# Minibinder variants against the MANSC domain

The target is the MANSC domain of human MANSC domain-containing protein 1.

Target sequence: SLEDVVIDIQSSLSKGIRGNEPVYTSTQEDCINSCCSTKNISGDKACNLMIFDTRKTARQPNCYLFFCPNEEACPLKPAKGLMSY

Starting binder sequence: GKLSEKEKKREMEKFLKILRKEYREYLKENGIEIDEEEVNTKMKIVEMHFLVGETEEELKKKYRKLKKILMEDN

Modelled complex:
């Protein structure tokens, strides 16, 4: 996992990143498990990148699931309090 | 219809700029000291929400929802 980073969405969009509607999970582990079981990003892609917002406790969306086509397609940038897997 | 990647990027940038301005004004109106790092982090989270939208109307709907979320999260 990586601490204090988030996906650079603007850069990643043109490179093919896809995502599902963000959800709430009570723990980072639940968010990781959700990513591991999700095969339908944009209808047919498996989740292979997730961001968990460690600062949320109020049942707002904090788990973000993505499909990144390759390692270079989804650059990361600093974002205090977020975790990537 | 669906926005092209270029159109979506432009619309996302437009809404992000608006939301940043509105969020900063909200903080000032409520007497909350503005922490630029926190504002930047919130905008990056907002950006992830916009990724899912494919039409102008979907992005506008997300803007309205995100505005509520930003104000409630403080």
């Amino acid at each position: 996992s990586l601490e204090d980073v988030v996906i650079d969405i603007q850069s990643s969009l043109s490179k093919g990143i896809r995502g599902n509607e963000p959800v709430y999970t009570s723990t980072q582990e639940d968010c990781i498990n959700s990513c591991c079981s999700t095969k339908n990003i944009s209808g047919d892609k498996a989740c292979n990148l997730m961001i968990f917002d460690t600062r949320k406790t109020a049942r707002q969306p904090n788990c973000y699931l993505f499909f990144c086509p390759n390692e270079e397609a989804c650059p990361l940038k600093p974002a205090k309090g977020l975790m990537s897997y | 219809g669906k926005l092209s990647e270029k159109e979506k990027k432009r619309e996302m940038e437009k809404f992000l700029k608006i939301l940043r301005k509105e969020y900063r004004e909200y903080l000032k109106e409520n007497g909350i000291e503005i922490d630029e790092e926190e504002v930047n982090t919130k905008m990056k989270i907002v950006e992830m929400h916009f990724l899912v939208g494919e039409t102008e109307e979907e992005l506008k709907k997300k803007y309205r929802k995100l505005k509520k979320i930003l104000m409630e999260d403080n």

All structures and binding outcomes here are computed predictions, not laboratory measurements.

1. Problem: In binder helix 2, K44 lies against target V6 and K77 and hydrogen-bonds to the P78 backbone. How does K44D compare with the starting design? Solution: It is predicted to bind more tightly and becomes the baseline. D44 still touches V6 and forms a salt bridge with K77, while binder E47 loses its own. An acid probably suits this lysine better than another positive charge does.

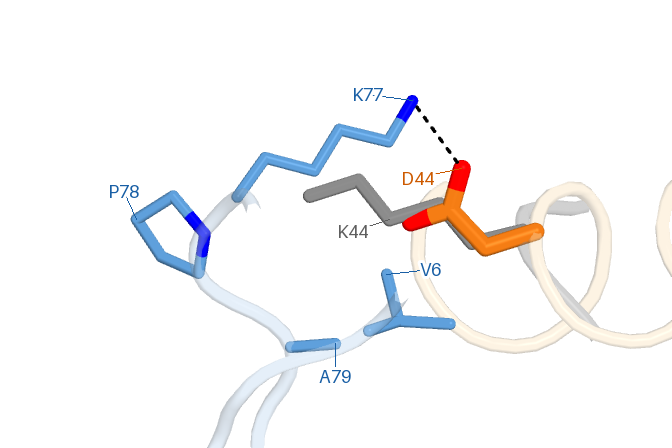
K44D near target V6, K77, P78 and A79, with the old side chain gray, the new one orange and target residues blue. Throughout, dashed lines are the polar contacts of just the one model drawn; the text follows the consensus of the predictions, so the two can differ.

2. Problem: In helix 2, I45 touches target L82, while binder K42 and V46 make no lasting contact. What follows from K42D, I45V and V46A? Solution: Predicted binding is much stronger, and all three enter the baseline. D42 pairs with target R55, V45 meets Y64 as well as L82, and A46 stays off the target. The new salt bridge plausibly helps, though no replacement is tested alone.

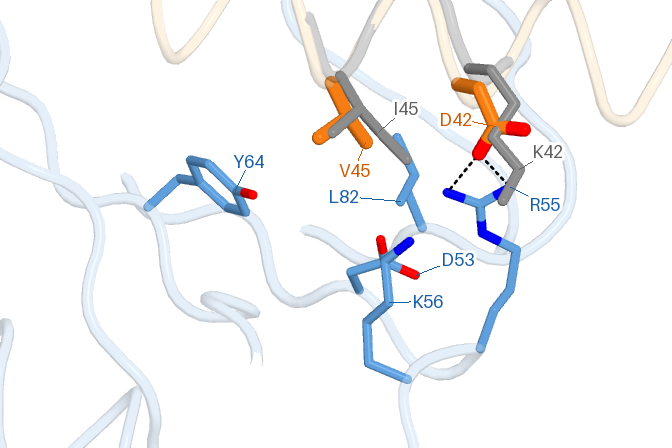
I45V and K42D near target R55, Y64 and L82.

3. Problem: Binder T41 touches target R55 and L82 and hydrogen-bonds to the K80 backbone; its neighbor D42 pairs with R55. What do T41Y and D42W do? Solution: They are predicted to weaken binding, so the baseline stands. Y41 hydrogen-bonds to target D53 instead of K80, and W42 only grazes Q60. The added bulk may not repay the lost salt bridge.

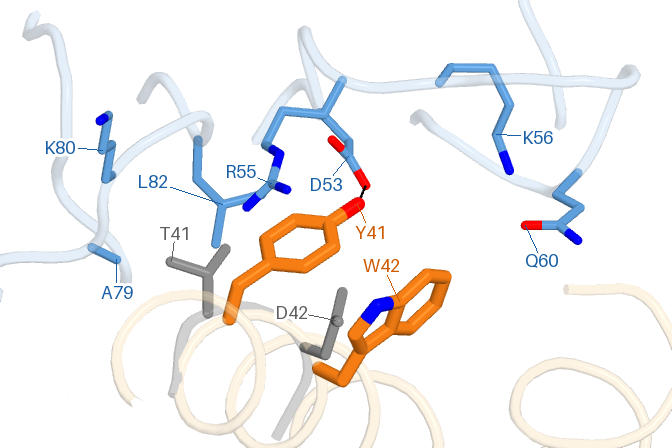
T41Y and D42W near target D53, R55, Q60 and K80.

4. Problem: Binder D42 pairs with target R55, and D73, in the binder's terminal loop, brushes target Q60. How does D42K with D73N fare? Solution: This variant is a far poorer predicted binder and is dropped. N73 hydrogen-bonds to Q60, but binder positions 42 and 38 both lose their bridges to R55. Lysine probably repels that arginine.

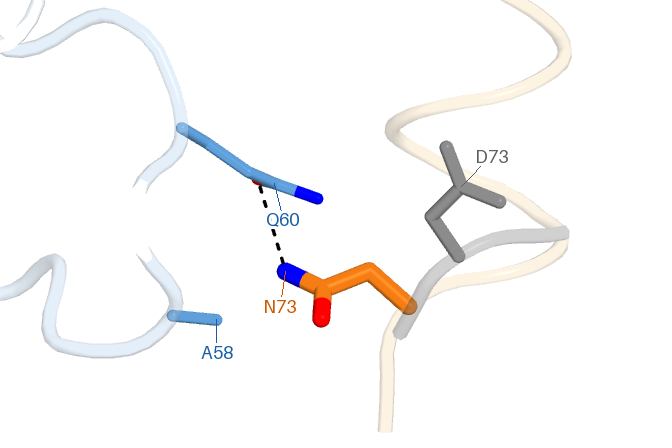
D73N near target A58 and Q60.

5. Problem: In helix 2, T41 contacts target R55, K80 and L82, and E47 touches target I9 and hydrogen-bonds to Q10. E56, in binder helix 3, has no steady partner. What comes of T41I, E47D and E56L? Solution: Predicted binding is about the same, and the baseline stays. I41 rests against target A79 and K80, D47 keeps only I9, and L56 remains unengaged. Gains elsewhere may offset the lost hydrogen bonds.

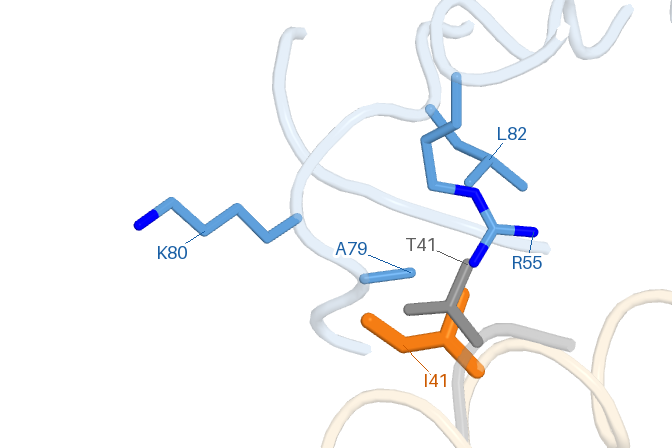
T41I near target R55, A79, K80 and L82.

6. Problem: In binder helix 1, E13 scarcely reaches target Q10. What does the charge reversal E13K do? Solution: It leaves predicted binding essentially unchanged, and the variant is not kept. K13 lies against Q10, and binder E54 gains a salt bridge to target R18. Why these additions bring no clear benefit is not evident.

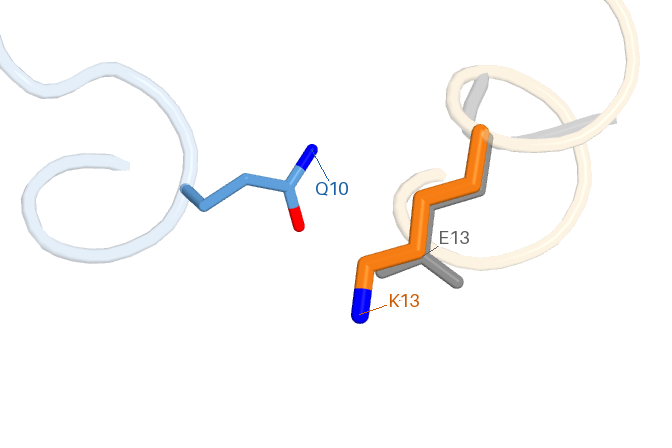
E13K beside target Q10.

7. Problem: Also in helix 1, E5 touches target S14, while E13 brushes Q10. What happens when E5I accompanies E13K? Solution: The pair is predicted to improve binding and joins the baseline. I5 covers target L13 and S14, and K13 meets Q10. Since E13K alone is neutral, E5I probably supplies the gain, at least in this pairing, by placing a nonpolar side chain against leucine.

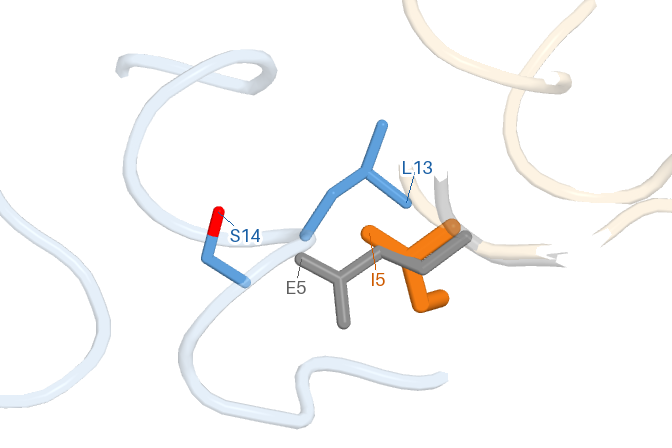
E5I beside target L13 and S14.

8. Problem: Binder T41 contacts target R55, K80 and L82, and K65 in helix 3 pairs with target E21. How do T41I and K65R compare with the baseline? Solution: Predicted binding hardly shifts, and neither is retained. I41 touches R55, A79 and K80 without the backbone hydrogen bond, and R65 leaves E21 to graze target P61. New packing, including binder I69 on P61, may compensate.

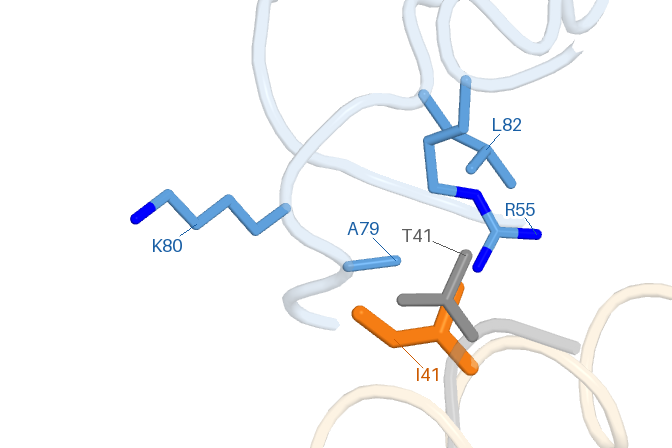
T41I among target R55, A79, K80 and L82.

9. Problem: In helix 1, K9 touches target Q10 and L13 and hydrogen-bonds to the Q10 backbone. In helix 2, L51 sits against target I9, L13, I17 and F66. What is the effect of K9V with L51Y? Solution: The variant is predicted to bind much more weakly and is set aside. Y51 adds hydrogen bonds to the backbone of target I17, R18 and G19, but V9 scarcely reaches the target, and binder V52 and K65 lose target E21. Valine may be too short, or tyrosine may displace its neighbors.

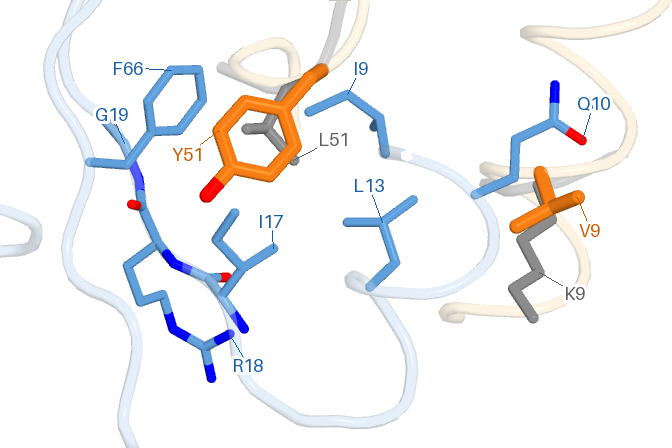
L51Y and K9V near target Q10, L13, I17, R18 and G19.

10. Problem: In helix 2, E38 pairs with target R55 and V45 touches Y64 and L82. The backbone of I69 in helix 3 hydrogen-bonds to target Q60. What do E38W, V45M and I69V do? Solution: They are predicted to impair binding, leaving the baseline in place. W38 trades the salt bridge for packing and a backbone hydrogen bond, M45 loses L82, and V69 only skims Q60. Any of these losses could contribute.

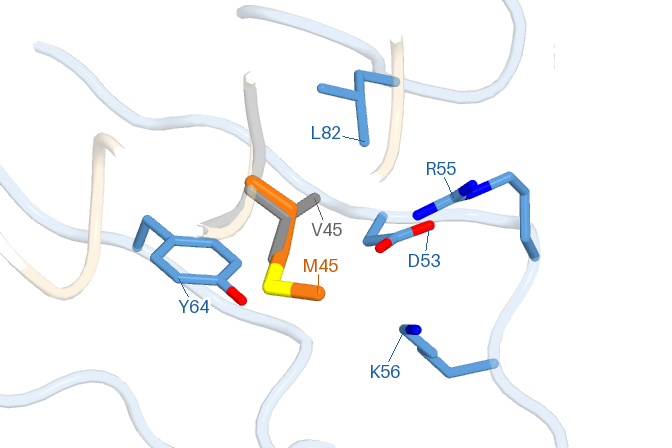
V45M near target R55, Y64 and L82.

11. Problem: Binder D44 touches target V6 and pairs with K77. What does lengthening it through D44E do? Solution: Predicted binding is similar, so D44 stays. E44 keeps both interactions, which suggests that charge matters more here than exact length.

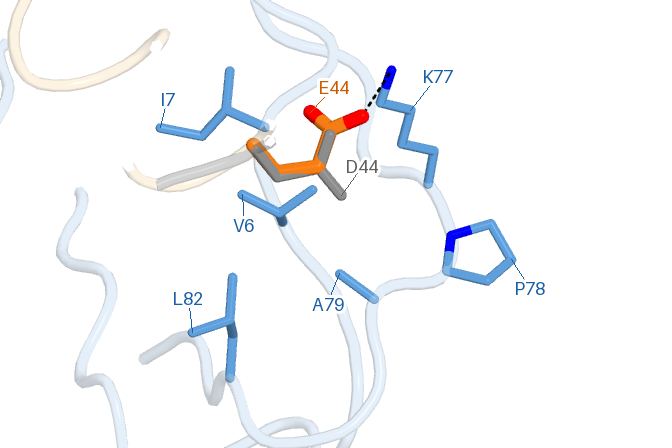
D44E near target V6 and K77.

12. Problem: K8 in helix 1 touches target L13. In helix 2, D44 pairs with target K77, and H49 contacts target P22, P61 and Y64, hydrogen-bonding to the last. What follows from K8V, D44L and H49I? Solution: Predicted binding is far weaker, and none is kept. L44 touches target V6, K77 and A79 but cannot form a salt bridge, while V8 and I49 make only faint contact. Lost polar bonds and looser packing may both matter.

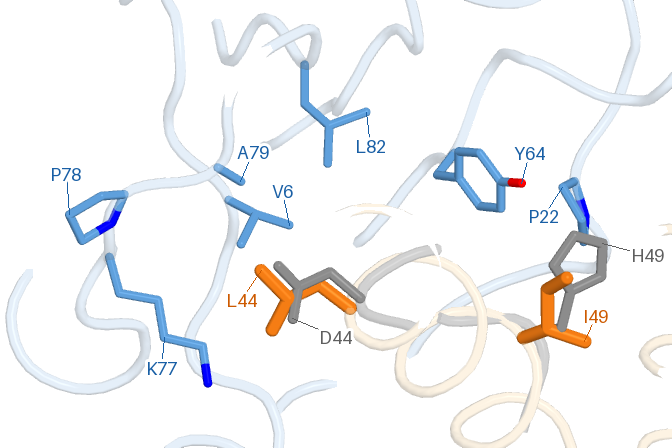
D44L and H49I near target V6, P22, Y64 and K77.

13. Problem: Binder I5 covers target L13 and S14, and M48 in helix 2 nestles among target V6, I9, I51, Y64 and F66. How does I5N with M48I fare? Solution: It is a poorer predicted binder, so the baseline holds. N5 retains little contact, I48 misses V6 and I51, and binder H49 loses Y64. Branched isoleucine may lack methionine's reach, and polar asparagine probably suits L13 less well.

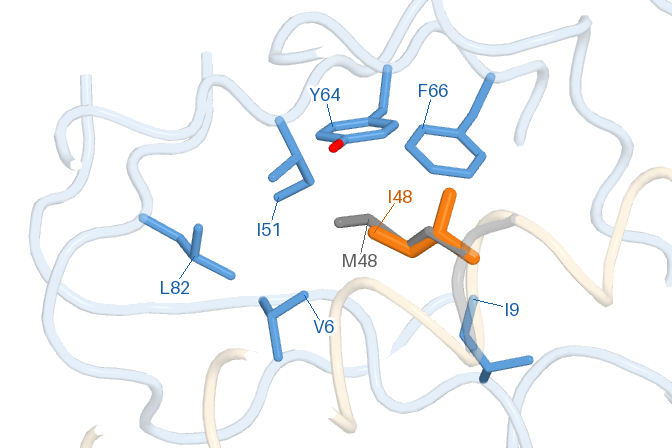
M48I among target V6, I9, I51, Y64 and F66.

14. Problem: Binder E38 and D44 pair with target R55 and K77, respectively, and binder I69 hydrogen-bonds through its backbone to Q60. What comes of E38I, D44I and I69N? Solution: Together they are predicted to weaken binding greatly and are discarded. I44 lies against target V6, K77 and A79, while I38 and N69 merely brush their partners. Removing both salt bridges is a likely cause.

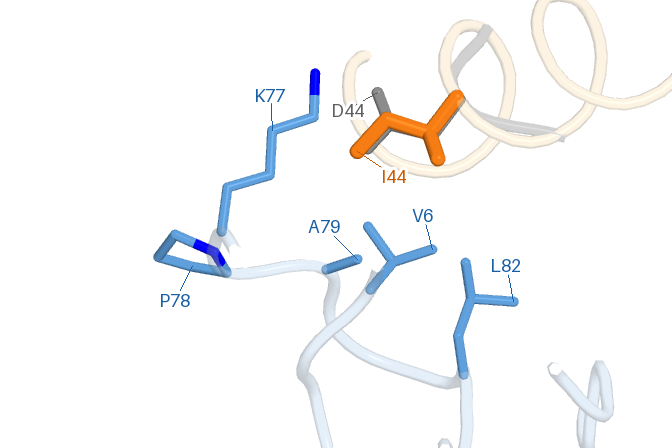
D44I near target V6, K77 and A79.

The best design overall is variant 7, carrying E5I, E13K, K42D, K44D, I45V and V46A. It is predicted to bind far more tightly than the starting design, and its interface is modelled with confidence.

Final binder sequence: GKLSIKEKKREMKKFLKILRKEYREYLKENGIEIDEEEVNTDMDVAEMHFLVGETEEELKKKYRKLKKILMEDN

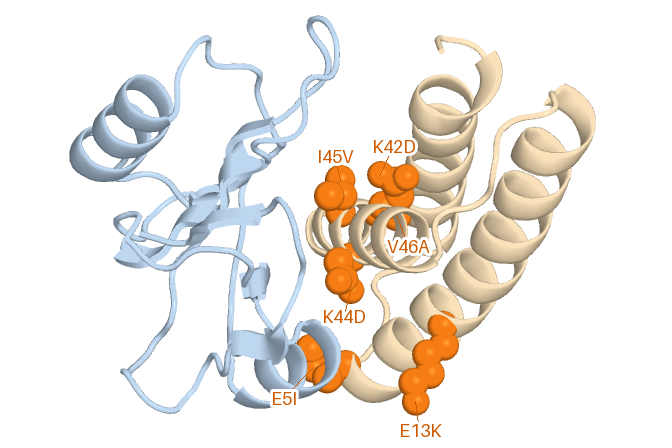
The final complex, with the target pale blue, the binder pale orange and side chains that differ from the start as orange spheres.

The predictions favor acids along binder helix 2: aspartate or glutamate at 44 for target K77, and E38 and D42 for target R55. They also favor nonpolar V45, M48 and L51 against the target surface around I9, Y64, F66 and L82, with binder H49 hydrogen-bonding to Y64. On helix 1, they favor nonpolar I5 and the long side chains of K8 and K9 beside target L13.

They disfavor lysine at binder 42 or 44, nonpolar substitutes for those acids, shorter branched residues at 8, 9, 48 or 49, and added bulk at 45 or 51. Apart from the preference for an acid at 44, these lessons come from combined replacements and remain tentative for any single position.